# Substitutions in a nanobody directed at an Actinomyces DUF4878 protein

The target was a DUF4878 domain-containing protein from Actinomyces. Its modelled binding site combined hydrophobic helix and strand residues with largely polar loops.

Target sequence: MRSGISRCFAHSPTGALLASANWMRWFSSQQRLPEVITTLMAEGQDRDRLARQVNDEWDGSTSSPLTINGFKVDVRGPDEVVVTLAVRTGSSSDEGLVSWPVLLRWEKGDWKVVAPANNSWGQEPVNSVAQGGFTEWNVS

Starting nanobody (VHH) sequence: DVQLQESGGGLVQAGGSLRLSCAASGSLLRFDVVGWWRQAPGKEREFVARIDGFVFKSLADSVKGRFTISIDSAENTLALQMNRLKPEDTAVYYCFAEKDDEYWGQGTQVTVSS

Computed backbone of the complex, before any changes:
Amino acid sequence: MRSGISRCFAHSPTGALLASANWMRWFSSQQRLPEVITTLMAEGQDRDRLARQVNDEWDGSTSSPLTINGFKVDVRGPDEVVVTLAVRTGSSSDEGLVSWPVLLRWEKGDWKVVAPANNSWGQEPVNSVAQGGFTEWNVS
Amino acid sequence: DVQLQESGGGLVQAGGSLRLSCAASGSLLRFDVVGWWRQAPGKEREFVARIDGFVFKSLADSVKGRFTISIDSAENTLALQMNRLKPEDTAVYYCFAEKDDEYWGQGTQVTVSS
Repeated sequence: MRSGISRCFAHSPTGALLASANWMRWFSSQQRLPEVITTLMAEGQDRDRLARQVNDEWDGSTSSPLTINGFKVDVRGPDEVVVTLAVRTGSSSDEGLVSWPVLLRWEKGDWKVVAPANNSWGQEPVNSVAQGGFTEWNVS
Repeated sequence: DVQLQESGGGLVQAGGSLRLSCAASGSLLRFDVVGWWRQAPGKEREFVARIDGFVFKSLADSVKGRFTISIDSAENTLALQMNRLKPEDTAVYYCFAEKDDEYWGQGTQVTVSS
């Protein structure tokens, strides 16, 4: 039985988009964060470093998941997609919008999020979904 | 123009607890690093705790096991939970954020009496 974290998304750009949203929900809420890292992220030294950091320092704290308000998809190959999500804190509109690029790689039958080398996700503030060039998508 | 404002400081007996909060004038999500530093009288500002990459926590050895750091996404605040406080934890505590530039709050006083 699956843990409820892994979803076996389709090998397609749409599957990568859905995988990025699934990852963002689990990752940003920090529920079961060690499992999220090992289950949803691509194998490699960077993932293993993050797993060690979480195992050493994560205190079990959780948070409300980030709200997704839009996306952009950049297909780099059949096994590599960048999904940039437009996200904000909370459900209210009084917080700033941030673009958050999520690199996904097809690995062992599912889309996996590639860990950053330096713990920076490349997130940047954006003025709005429209001005940032996002397709509107309201997912929580 | 990033503004950071600390709250939650005060006087507490040794062994007690305090929770510090830091509100930002924009989304905390924009920063690569958020954290806490402290400065006791006559000493240099020293690292307490940080979160980089939204989830990757580091704490100074002197506070490990006693302090926890978190982002409250619902309130867009950075929190520092301080347990089992000691007189040597007495300091002004500063909220810190970094994205290309460094940003600092004005500080909140924590005083731990024996």

All structures and binding outcomes described here were computed, and none was measured. Residues are numbered sequentially along each chain, not by an antibody scheme. Each trial made one substitution in the template, the best design up to that point, and was compared with it.

## CDR1 and CDR2 around target L66, W100 and Q123

Once L29D was introduced in trial 1, the nanobody became a weaker predicted binder. In CDR1, L29 had rested against target L66, R88, T89 and V98. Aspartate kept the backbone hydrogen bond to target Q123 but lost this packing, suggesting that a short, charged side chain suited the partly hydrophobic patch poorly.

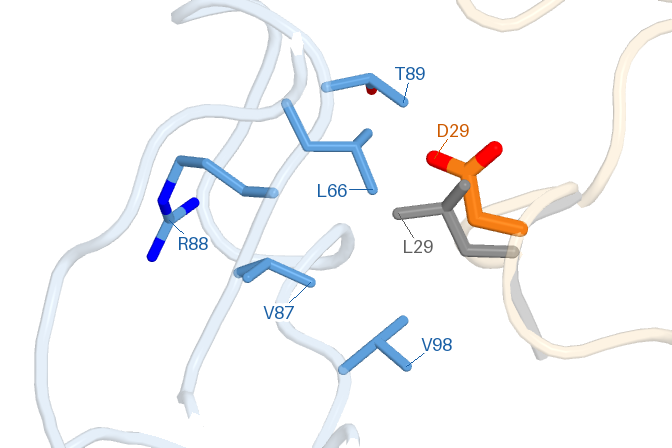
L29D beside target L66, R88, T89 and V98, with the old side chain gray, the new one orange and target residues blue. The close-ups each come from a single predicted structure, whose polar contacts are dashed; the text counts only contacts that most of the models share.

With F54A in trial 2, affinity was predicted to decrease. The CDR2 phenylalanine had touched target S28, L66 and W100, whereas alanine reached only W100. New polar contacts elsewhere, including a salt bridge from binder R50 to target E57, apparently did not replace the lost nonpolar surface.

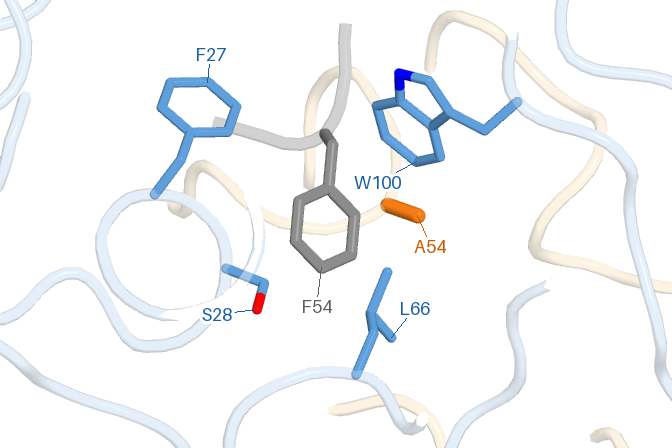
F54A with target F27, S28, L66 and W100.

Trial 3 examined F31S, which severely impaired predicted binding. F31 in CDR1 had formed a backbone hydrogen bond to target Q123, and the serine variant could not be placed reliably on the target. Since that bond did not involve the ring, the ring may have served to support the loop.

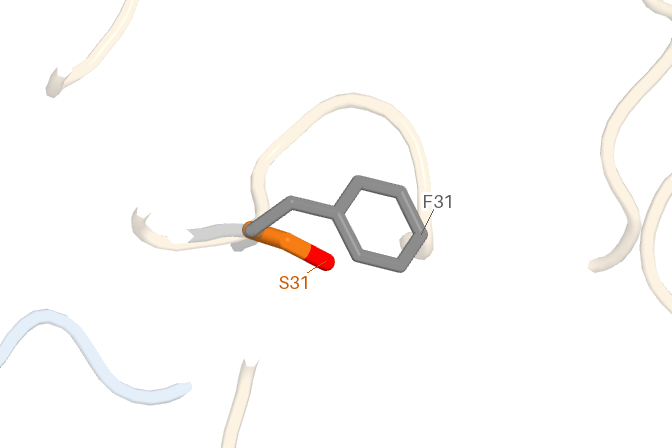
F31S, with no target residue near enough to be drawn.

Once F54G was made in trial 4, modelled binding weakened. Glycine held no stable contact where phenylalanine had met target S28, L66 and W100. As with alanine, binder V55 also lost target L33 and binder F56 lost target N119, so the ring probably helped position its neighbours.

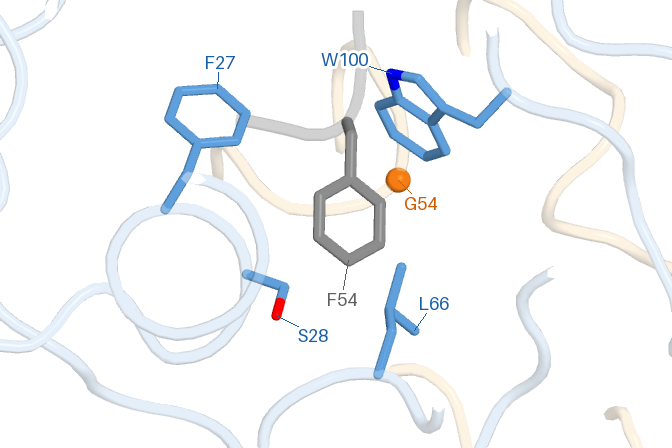
F54G with target F27, S28, L66 and W100.

## Along the target loop from N119 to P125

With G53L in trial 5, affinity was expected to fall. G53 in CDR2 had only grazed target F27, N119 and W121. Leucine settled against N119, but binder F56 lost its own contact there and binder D32 lost its hydrogen bond to target S120. The added bulk seemed to displace existing interactions.

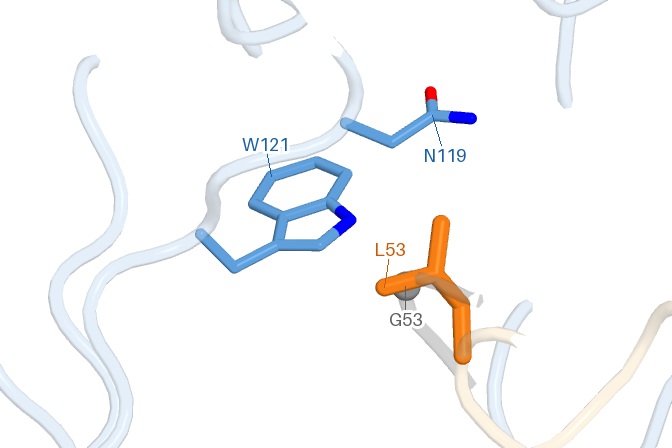
G53L with target N119 and W121.

Trial 6 tested R30K, which impaired predicted binding. Lysine retained both the positive charge and the CDR1 contact with target P125. The nanobody shifted, however, and its L29 left target L66 and R88, which may have mattered more than the local change.

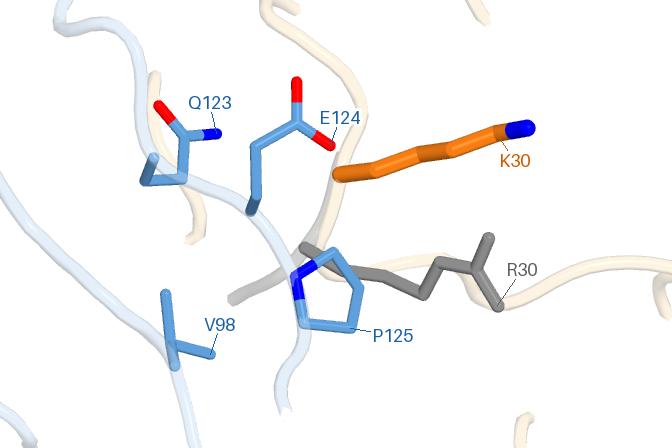
R30K with target V98, Q123, E124 and P125.

Once D52T was introduced in trial 7, predicted binding became neither tighter nor weaker. This CDR2 position exchanged a hydrogen bond to target N119 for packing against it. As the nanobody moved, its L29 lost target L66 and R88 while its R50 gained a salt bridge to target E57, changes that may have cancelled. The starting design remained the template.

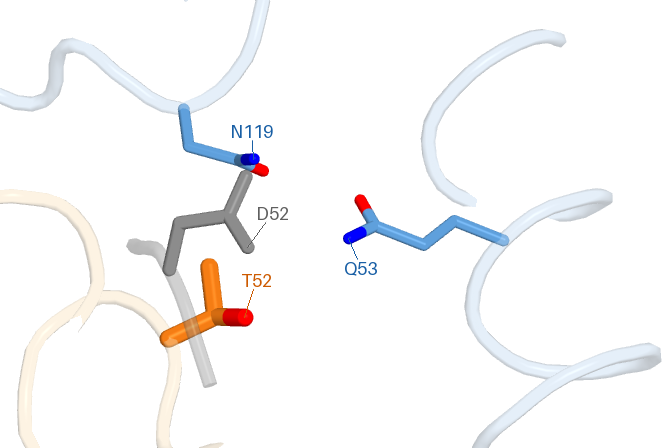
D52T with target Q53 and N119.

## CDR1 against target T89 to W100

With L29F in trial 8, affinity was predicted to increase, and the variant became the template. Phenylalanine retained target L66 and T89 and the backbone hydrogen bond to Q123, while trading R88 and V98 for W100. The larger ring plausibly suited this aromatic neighbour. Binder framework residues may also have contributed, as S73 gained a hydrogen bond to the backbone of target S64 and N76 reached target T89.

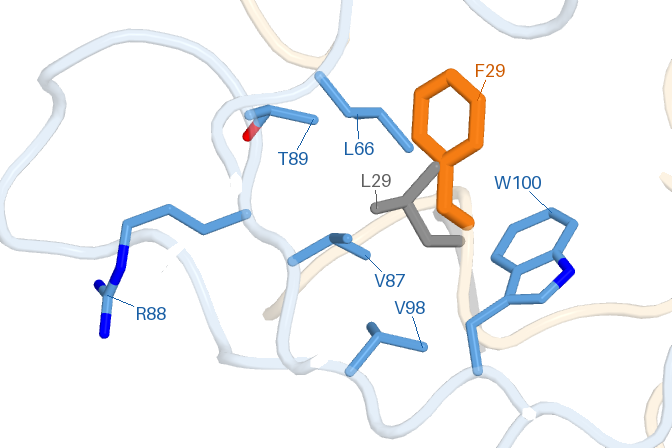
L29F with target L66, R88, T89, V98 and W100.

Trial 9 examined G26N, which greatly impaired modelled binding. G26 had lain at the edge of the interface, brushing target E95 and G96, and asparagine formed no lasting contact. These contacts did not explain so large a loss.

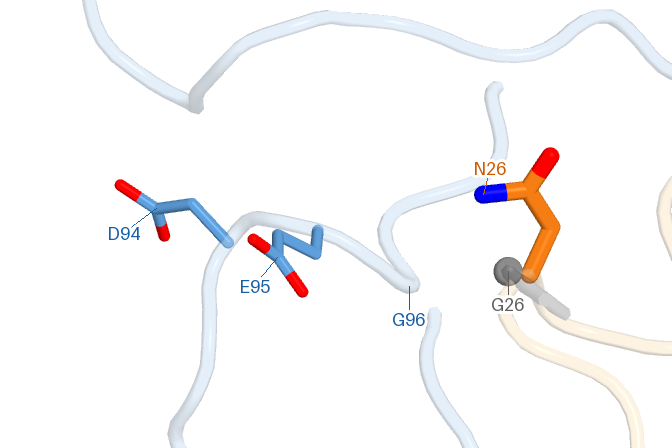
G26N with target D94, E95 and G96.

Once G26H was made in trial 10, predicted binding stayed about the same, and the template kept glycine. Histidine touched target E95 only lightly, while binder D100 came near the similarly charged target E124. Tolerance of histidine argued against a simple lack of room as the reason for the asparagine result.

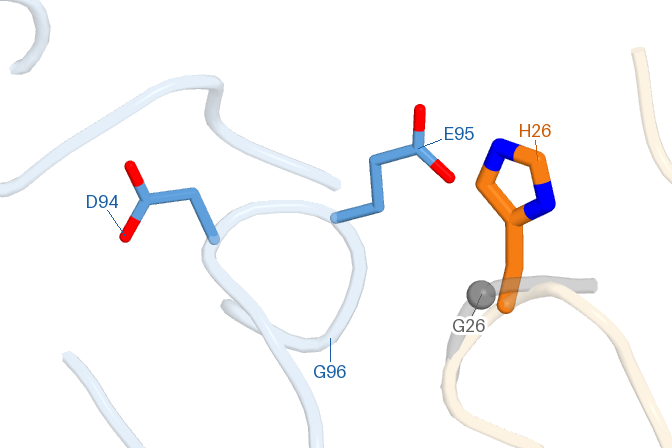
G26H with target D94, E95 and G96.

## CDR2 at the target helices and the D59 loop

With K57S in trial 11, affinity was predicted to drop sharply. Lysine had formed a salt bridge with target D59 and a hydrogen bond to S61. Serine hydrogen-bonded to both, but the nanobody shifted and its F29 lost target L66 and W100. The long, positive side chain probably anchored the orientation in a way that short, neutral serine could not.

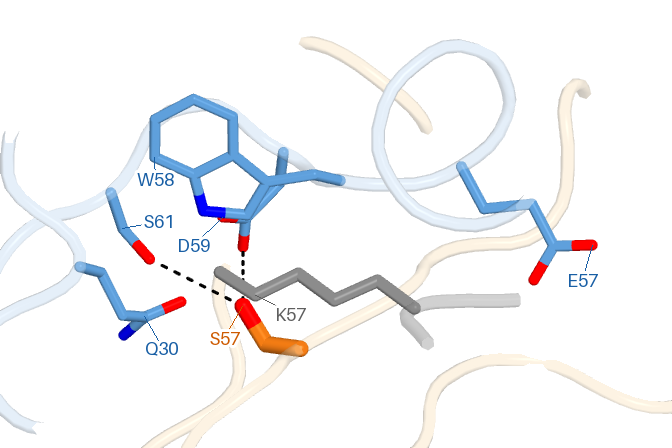
K57S with target E57, W58, D59 and S61.

Trial 12 tested V55L, which left predicted binding essentially unchanged and was not carried forward. Both side chains lay against target F27 and L33, with leucine touching target Q30 instead of V54. This hydrophobic surface appeared to accept either aliphatic residue without rewarding the extra carbon.

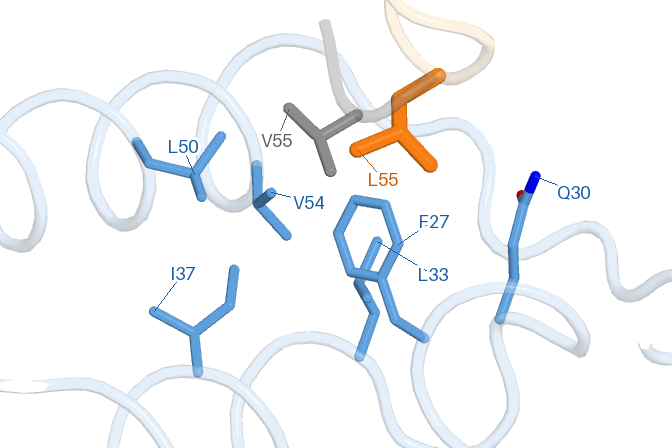
V55L with target F27, Q30, L33 and V54.

## CDR1 beside target S120 and Q123

Once F31G was introduced in trial 13, the nanobody became a much weaker predicted binder. The template had bonded to target Q123 through the backbone at this position, but the variant yielded no dependable binding geometry. Glycine and serine both removed the ring, consistent with a role for it in shaping CDR1.

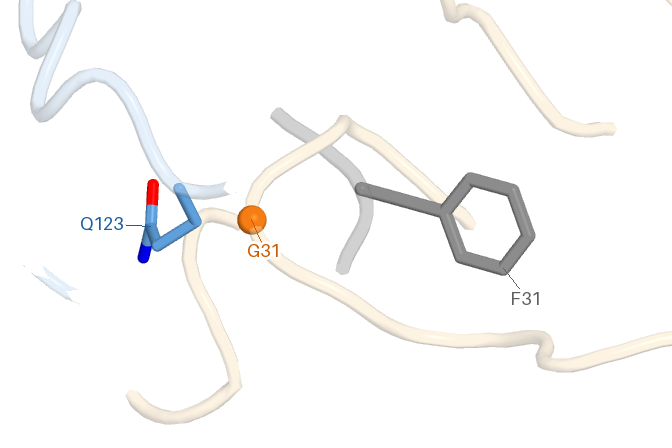
F31G with target Q123.

With D32N in trial 14, affinity was expected to rise, and the substitution joined L29F in the template. Asparagine preserved the packing and hydrogen bond with target S120 and added a hydrogen bond to Q123. Unlike a carboxylate, its neutral amide can donate hydrogen bonds as well as accept them, which probably suited this polar loop. Elsewhere, binder V55 gained target W58, although binder F29 lost target W100.

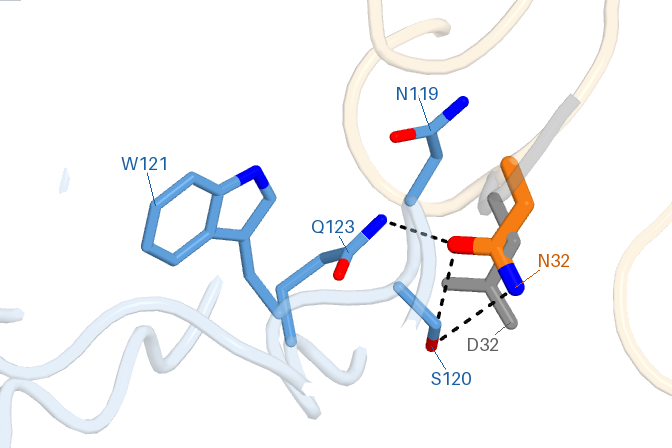
D32N with target N119, S120, W121 and Q123.

## The target patches around L50 and L66

Trial 15 examined F56Y, which impaired predicted binding. F56 in CDR2 had nestled among target L50, Q53, V54, E57 and N119, of which tyrosine kept only Q53 and E57. Binder N32 also lost its hydrogen bond to target Q123. The added hydroxyl was probably hard to accommodate beside the nonpolar helix residues.

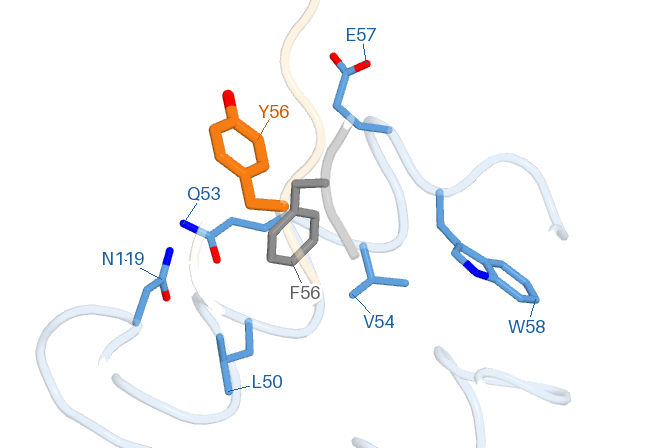
F56Y with target L50, Q53, V54, E57 and N119.

Once F29L was made in trial 16, modelled binding became far weaker, and the template kept phenylalanine. Leucine held target L66 and T89 and recovered R88 and V98. However, binder N32 lost its hydrogen bond to target Q123, and binder F54 lost its backbone bond to target Q30. The benefit of N32 may therefore have depended on F29.

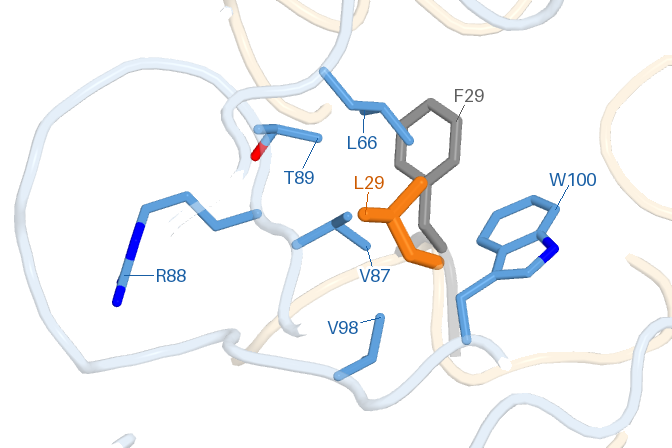
F29L with target L66, R88, T89, V98 and W100.

## The interface as a whole

The best design carried L29F+D32N. It was predicted to bind far better than the starting nanobody, and its interface was modelled with confidence.

Final sequence: DVQLQESGGGLVQAGGSLRLSCAASGSLFRFNVVGWWRQAPGKEREFVARIDGFVFKSLADSVKGRFTISIDSAENTLALQMNRLKPEDTAVYYCFAEKDDEYWGQGTQVTVSS

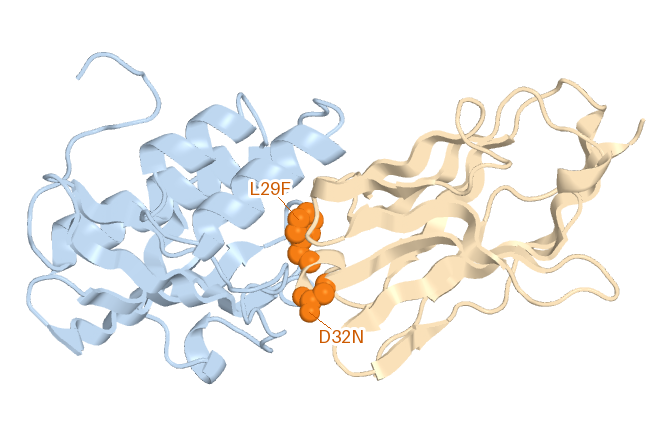
The whole final complex, with the target pale blue, the binder pale orange and the L29F+D32N side chains as orange spheres.

The predictions favored an interface carried mainly by CDR1 and CDR2, supported by framework S73 and N76 and by a salt bridge from CDR3 K99 to target E124. In CDR1, they favored phenylalanine at position 29 against target L66 and T89, arginine over lysine at 30, phenylalanine at 31, and a neutral amide at 32 facing target S120 and Q123. In CDR2, they favored glycine at 53, phenylalanine at 54 against target W100, an aliphatic residue at 55, phenylalanine at 56 against target L50 and V54, and positively charged lysine at 57 opposite target D59.

G26H, D52T and V55L were tolerated without predicted gain. The changes to avoid in the binder, according to the predictions, were aspartate or a return to leucine at 29, removal of the ring at 31 or 54, leucine bulk at 53, a ring hydroxyl at 56, serine at 57 and asparagine at 26.